# Fitting a Nanobody to a BrnT Family Toxin

The surface covered by this nanobody combines β-strands, a neighbouring helical stretch and loops that include the target's C-terminal tail. The target is a bacterial toxin of the BrnT family. Every structure and effect described here comes from computation, and none from measurement.

Target sequence: MFEFDPNKSASNLEKHGIDFITAQQLWQDDYRLAVPAKTQGEERFALIAKLNQKVWTAVYTERGGNIRIISVRRAREKEEQLYEHYGI

Starting nanobody: QVQLQESGGGLVQSGGSLRLSCAASRNIFSFYLMGWYRQAPGNQRELVASISKHGITDYVDSVKGRFTISRDIAENTVYLQMNSLNPEDTAVYYCKGTRISNFEPIDYWGKGTQVTVSS

This is the structural model for those sequences.
Amino acid sequence: MFEFDPNKSASNLEKHGIDFITAQQLWQDDYRLAVPAKTQGEERFALIAKLNQKVWTAVYTERGGNIRIISVRRAREKEEQLYEHYGI
Amino acid sequence: QVQLQESGGGLVQSGGSLRLSCAASRNIFSFYLMGWYRQAPGNQRELVASISKHGITDYVDSVKGRFTISRDIAENTVYLQMNSLNPEDTAVYYCKGTRISNFEPIDYWGKGTQVTVSS
């Protein structure tokens, strides 16, 4: 189950070209790579995954079995390299 | 502290079999990739077989059909079943596990176990 702030989703679409509804498809990538992200008490993760021939990085938290999407952007070059080497 | 410990090496006749084990001190799902490497005297260490977190395996061509990498999640152990061994397989075999922390891959190596195949 996914959750998110609708206002953040709309601004993410404007800024990065993807909203959080579309970004949910990143979790369907069998080669997705989930890594711990920087945290201050709450666990956050980065999902590096491919959608429509592009690699994206989604920052999210897990809460009560749900995935809360915080932000989504195009993957940086290093993150693409991690995806290619360790996503499988 | 992360530790990998190999066992199961030894002396075996050509055509024989050995099973190597690599016991991990952490849950093996914390490694995004685990694998076996080998190094014969005078050679560079080479990849033999690897298994991803999702169970995707890969092998160097020279061992395909003879070696099988597998894992036992409950035992935190990765195995290399080596069949139809020949003297060219003689080497020190190393277990490697890769974790990713702060977007940096970190490799952990075992100390190695000797495999010697006599003719």

Residues are numbered sequentially along each chain, without an antibody numbering scheme. Mutations are always in the nanobody, and each mutant is built from and compared with the current lead, initially the starting design.

## 1. F103S and E104Q

These mutations remove an aromatic ring and a negative charge from CDR3. The original contacts are unknown, because the starting design cannot be placed reliably on the target. Predicted affinity decreases, and the mutant is dropped. Its placement is also uncertain, so no contact explains the loss.

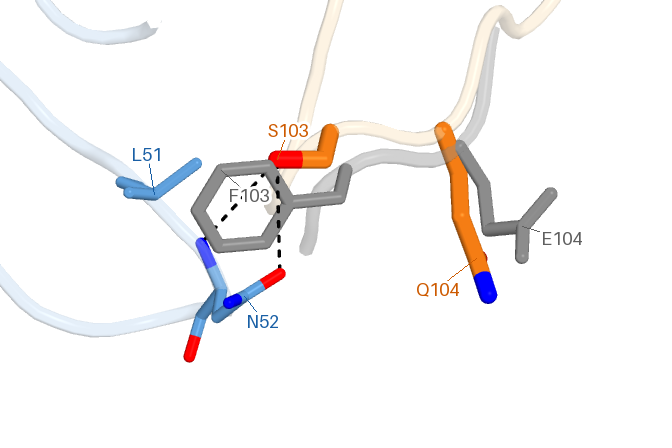
F103S and E104Q near target L51 and N52, with the old binder overlaid on the new pose, old side chains in gray, new ones in orange and target residues in blue. The close-ups each come from a single predicted structure, whose polar contacts are dashed; the text counts only contacts that most of the models share.

## 2. H54N and I56Y

Both mutations fall in CDR2, where the old contacts are likewise unknown. Predicted affinity increases, making this the current lead. N54 hydrogen-bonds to the backbone of target G87 and pairs backbone to backbone with target I88, while both new residues rest against I88. Together they appear to anchor CDR2 on the target's tail.

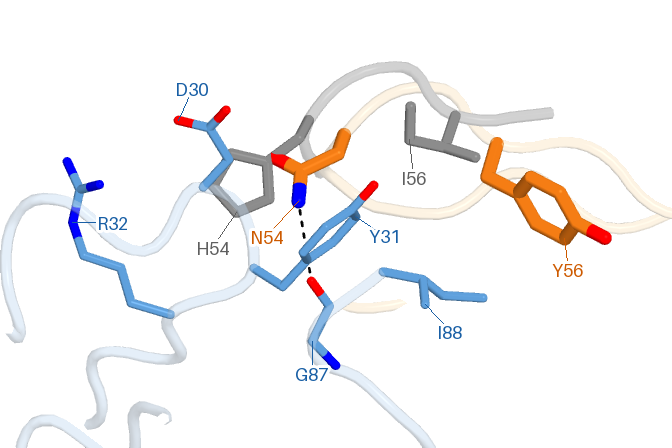
H54N and I56Y with target D30, Y31, R32, G87 and I88.

## 3. Y32G, I100S and N102T

In CDR1, Y32 contacts target L33, V35 and Y86 and hydrogen-bonds to the A34 backbone. In CDR3, I100 touches target L33, V35, L82 and Y86, and N102 touches target K38. Predicted affinity falls sharply, and no dependable pose remains. Stripping two large side chains from one hydrophobic patch is a plausible cause, though the three mutations cannot be separated.

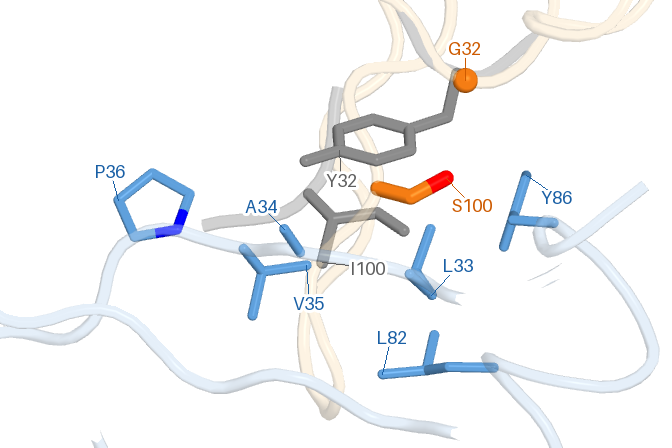
I100S and Y32G overlaid on the earlier pose, with target L33, A34, V35, P36, L82 and Y86.

## 4. N54R and N102D

N54 holds target G87 and I88, and N102 lies against target K38. Predicted affinity is essentially unchanged, so the current lead stays. R54 trades the tail hydrogen bonds for one to the target D30 backbone, but brings its positive charge near target R32. D102 adds a backbone hydrogen bond with target P36. Gains and losses may cancel.

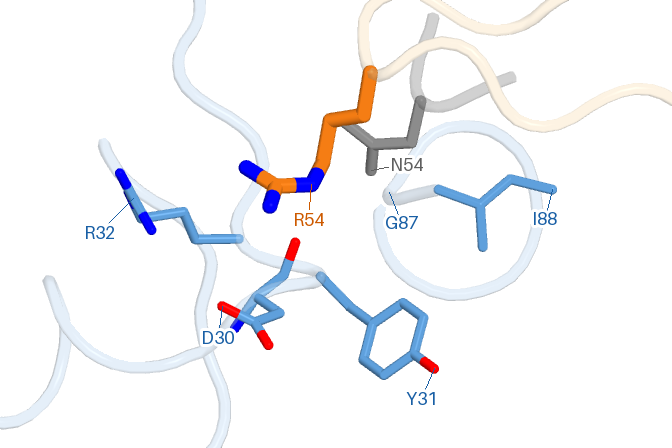
N54R with target D30, Y31, R32, G87 and I88.

## 5. N102D

Here the residue beside target K38 changes alone. Predicted affinity holds steady, and the mutation is not kept. D102 touches K38 without forming a salt bridge. Elsewhere, binder P105 gains contact with target L82, while N54 loses its backbone pairing with target I88.

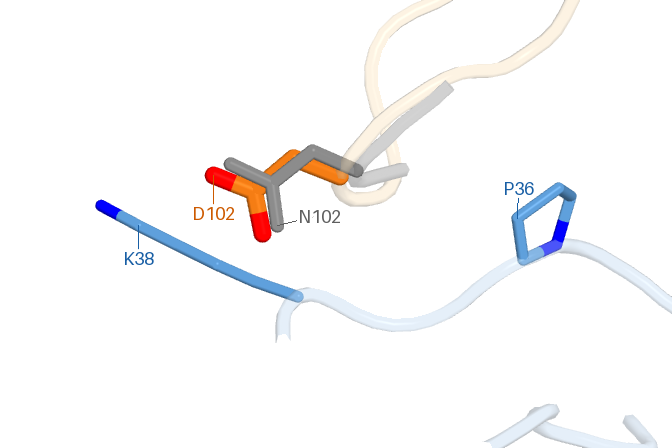
N102D with target P36 and K38.

## 6. I28F

I28, in CDR1, makes no lasting contact with the target. With phenylalanine here, predicted affinity increases, and the mutant becomes the current lead. F28 also stays off the target, but binder K53 gains hydrogen bonds to the backbones of target D30 and R32 and contact with Y31. Binder I100 loses contact with target L33. The benefit is presumably indirect, perhaps through loop positioning.

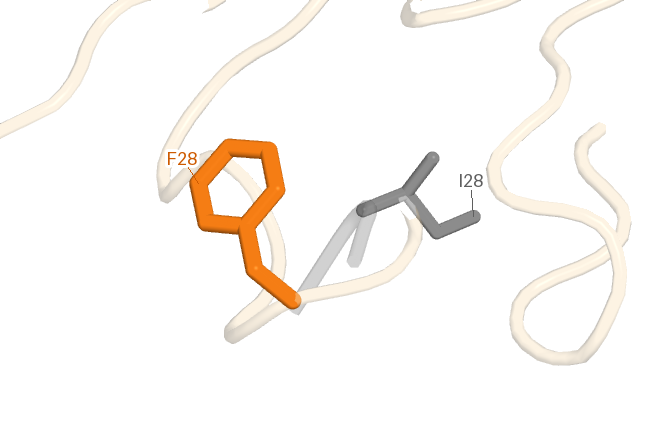
I28F with the old binder overlaid on the new pose and no target residue near enough to draw.

## 7. E104W

E104 in CDR3 forms a salt bridge with target K78. The mutation lowers predicted affinity and is discarded. Tryptophan lies against the lysine but cannot balance its charge, which suggests that the ion pair is worth more than added bulk.

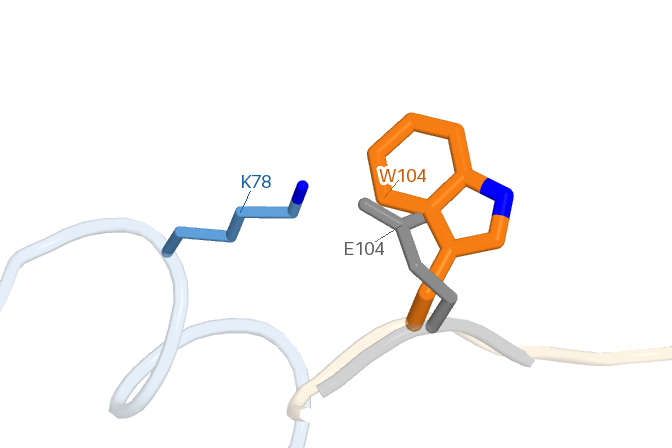
E104W with target K78.

## 8. I100L and F103Y

I100 touches target V35, L82 and Y86, while F103 sits among target V35, A46, I48, E79 and L82, between strands and helix. Predicted affinity drops steeply, and the binder's position becomes uncertain. Either change could be responsible: leucine branches differently, and tyrosine brings a hydroxyl into a largely nonpolar site.

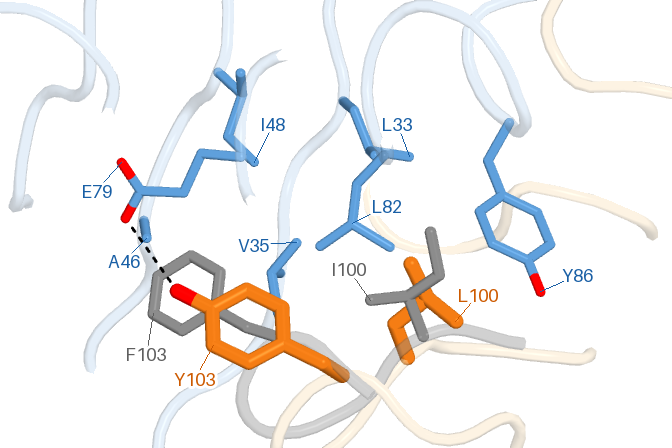
F103Y and I100L with target L33, V35, A46, I48, E79, L82 and Y86.

## 9. N54H

In the current lead, N54 hydrogen-bonds to the backbones of target D30, G87 and I88. Restoring histidine causes a large decrease in predicted affinity. H54 still bonds to G87 and I88 and touches target Y31, but loses the D30 bond and the backbone-to-backbone pairing. Binder K53 also loses its hold on target D30, Y31 and L33. Since the larger arginine was tolerated in mutant 4, ring shape seems a likelier problem than size alone.

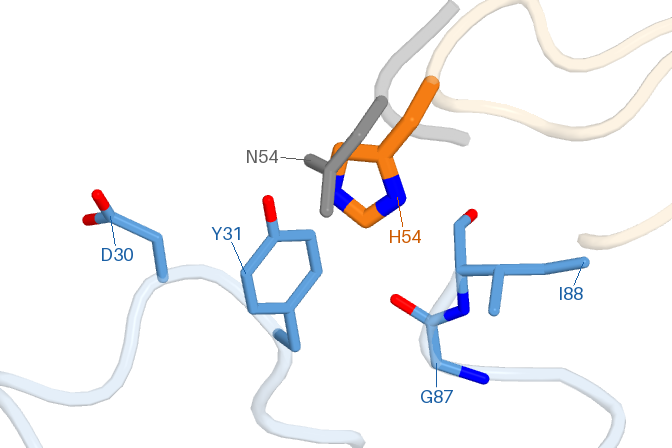
N54H with target D30, Y31, G87 and I88.

## 10. S52E

S52 in CDR2 nestles against target I88 and hydrogen-bonds to its backbone. Predicted affinity decreases greatly, leaving no credible pose. Glutamate is probably too long for this close approach, and it cannot donate a hydrogen bond as the serine hydroxyl can.

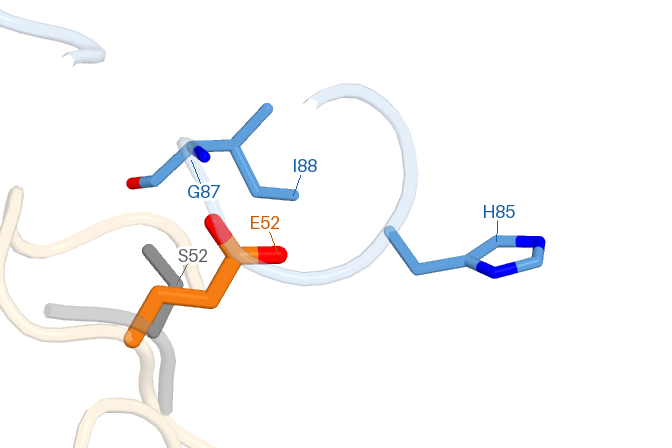
S52E overlaid on the earlier pose, with target H85, G87 and I88.

## 11. S101T, F103Y and E104D

S101 grazes target P36, F103 fills the site between strands and helix, and E104 pairs with target K78. The decrease in predicted affinity is large, and the complex is no longer well defined. F103Y, shared with mutant 8, is a suspect, but the shorter aspartate might also fail to reach K78.

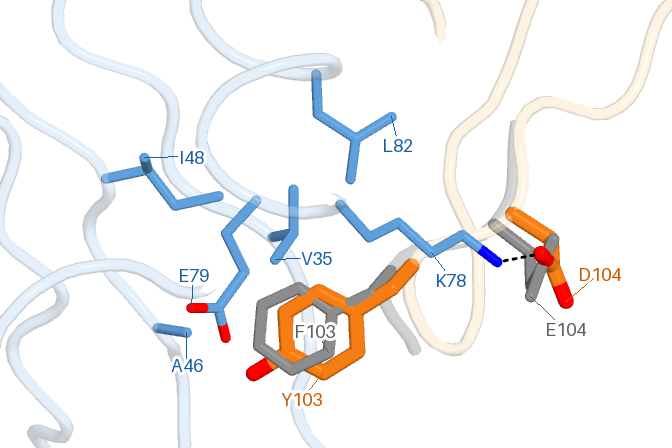
F103Y and E104D with target V35, A46, I48, K78, E79 and L82.

## 12. Y32I, K53R and Y56S

Binder Y32 covers target L33, V35 and Y86, and K53 hydrogen-bonds to the backbones of target D30, R32 and G87. Y56 bonds to target Y31 and touches I88. Predicted affinity plunges, with no reliable placement. Two aromatic rings and the lysine's geometry change together, so the cause cannot be assigned.

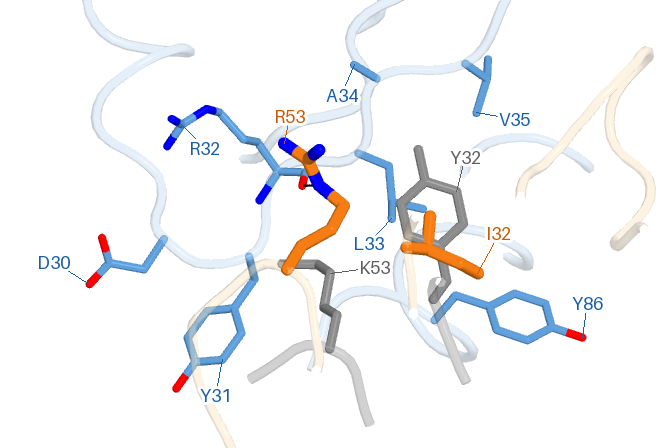
K53R and Y32I with target D30, Y31, R32, L33, A34, V35 and Y86.

## 13. S30H and N102D

S30 in CDR1 has no persistent target contact, and N102 now pairs backbone to backbone with target P36. Predicted affinity increases, and both mutations enter the current lead. H30 makes no steady contact either. D102 keeps the P36 bond and touches target K38, while binder F103 loses contact with target V35. N102D alone was neutral in an earlier lead, and these contacts do not clearly explain the gain.

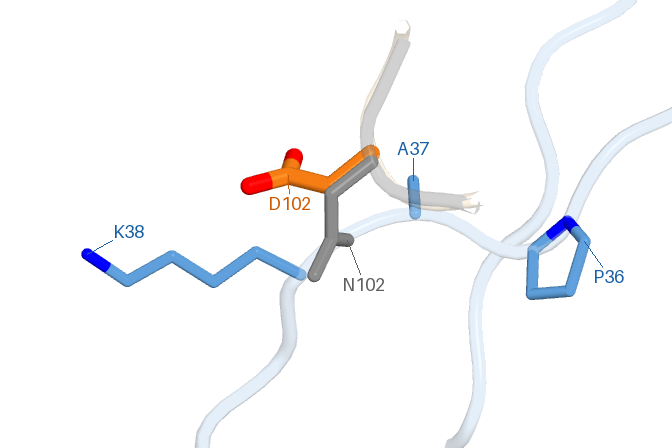
N102D with target P36, A37 and K38.

## 14. Y32N, K53T and N54R

Y32 lies on the hydrophobic patch, while K53 and N54 both hydrogen-bond to the backbones of target D30 and G87. Predicted affinity is much lower, and the pose is unresolved. Because N54R was tolerated in mutant 4, losing the tyrosine ring or the lysine's reach seems the likelier cause.

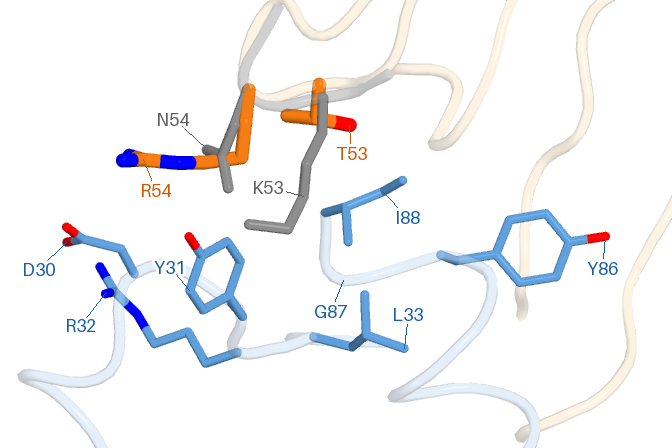
N54R and K53T overlaid on the earlier pose, with target D30, Y31, R32, L33, Y86, G87 and I88.

## 15. F29Y, R99Y and S101R

F29 in CDR1 and R99 in CDR3 make no steady target contact, and S101 only brushes target P36. Predicted affinity rises, and this mutant takes over as the current lead. Y99 and R101 both lie against P36, and R101 forms a salt bridge with target E43. Y29 stays off the target. The added packing and ion pair plausibly help, although no mutation is tested alone.

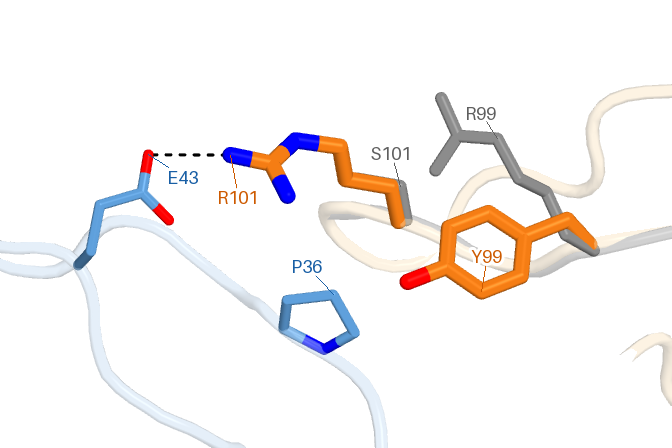
S101R and R99Y with target P36 and E43.

## 16. S52F

Phenylalanine replaces the serine that touches and hydrogen-bonds to target I88. Predicted affinity decreases sharply, and no trustworthy pose emerges. Like glutamate, the ring probably crowds the tail while removing a useful hydroxyl.

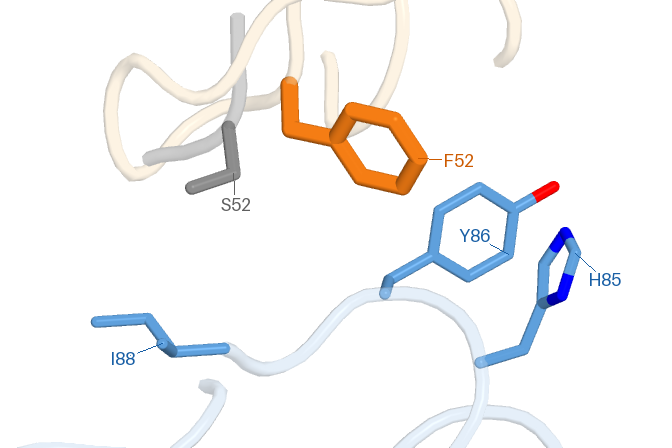
S52F with target H85, Y86 and I88.

## 17. L33T and I106T

Binder L33, in CDR1, rests against target Y86, whereas I106 in CDR3 has no lasting contact. Predicted affinity stays about level, and the current lead is retained. T33 only skims Y86, and T106 remains away from the target, suggesting that neither position contributes much.

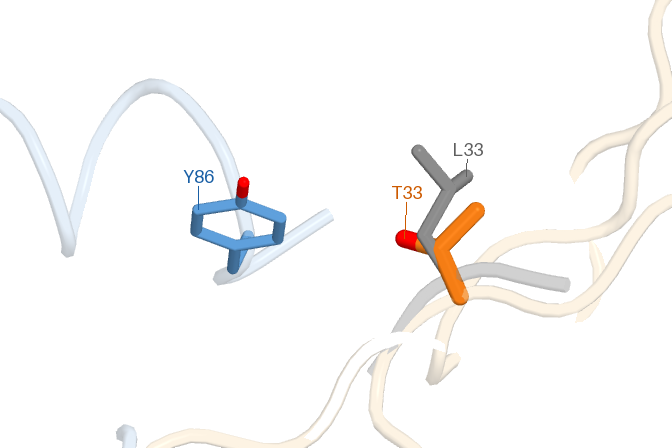
L33T with target Y86.

## 18. D102W

D102 hydrogen-bonds to the backbones of target P36 and K38. Predicted affinity suffers a large decrease. W102 touches target A37 and K38 but makes neither bond, and binder R101 loses contact with P36. The bulky ring probably keeps CDR3 from lying close along this strand.

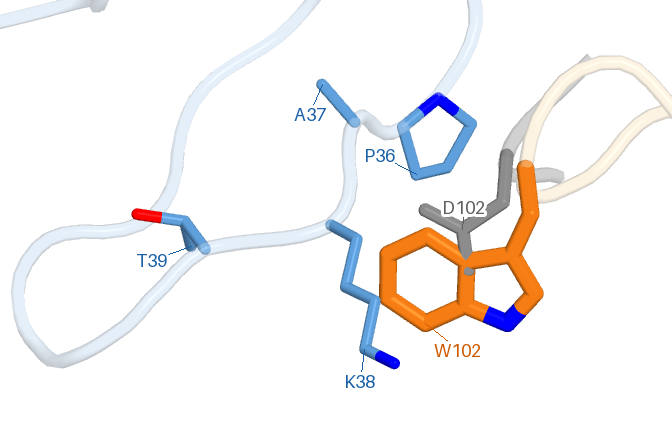
D102W with target P36, A37, K38 and T39.

## 19. S52N and D102I

Both old residues hydrogen-bond to the target backbone, S52 at I88 and D102 at P36 and K38. Predicted affinity falls steeply, and the binder cannot be placed with confidence. Either mutation could contribute, since asparagine enlarges position 52 and isoleucine removes polarity from position 102.

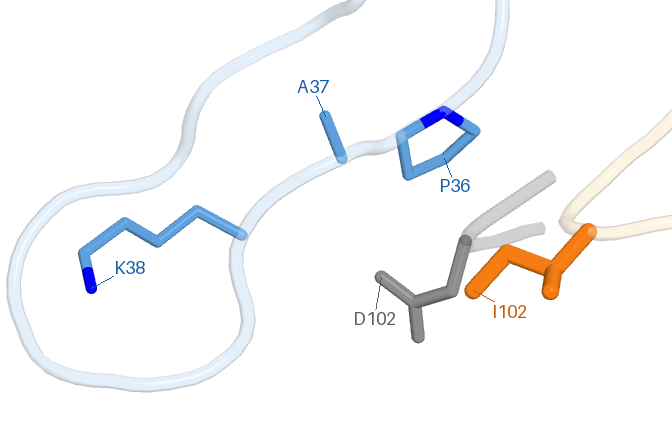
D102I with target P36, A37 and K38.

## What the target asks of a binder

The best design is mutant 15, carrying I28F, F29Y, S30H, H54N, I56Y, R99Y, S101R and N102D. Its predicted affinity is far above that of the start, although confidence in the modelled interface is only moderate.

Final nanobody: QVQLQESGGGLVQSGGSLRLSCAASRNFYHFYLMGWYRQAPGNQRELVASISKNGYTDYVDSVKGRFTISRDIAENTVYLQMNSLNPEDTAVYYCKGTYIRDFEPIDYWGKGTQVTVSS

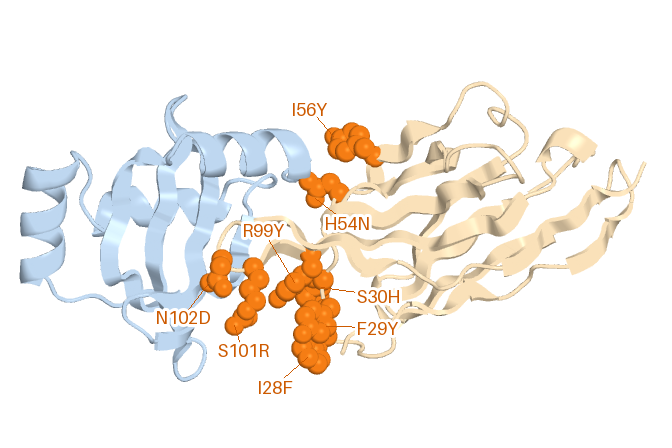
The final complex, with the target in pale blue, the binder in pale orange and side chains that differ from the start as orange spheres.

The predictions favor a hydrophobic centre, with binder Y32, I100 and F103 covering the surface around target V35, I48, L82 and Y86. Every mutant altering these residues has lower predicted affinity, though none is changed alone.

At the target's tail and the loop around its D30, they favor backbone hydrogen bonds from CDR2: a small serine at 52, a long lysine at 53 and asparagine at 54, with Y56 against target I88. Along the strand at target P36, they favor a compact polar residue at binder position 102, aspartate or asparagine. Complementary charges flank the centre, with binder E104 meeting target K78 and, on less direct evidence, binder R101 meeting target E43. CDR1 positions without target contact can matter too, as I28F shows.

The changes to avoid, according to the predictions, are larger residues at binder position 52, histidine at 54, bulky hydrophobic residues at 102, loss of the charge at 104 and even conservative-looking combinations that disturb the hydrophobic centre.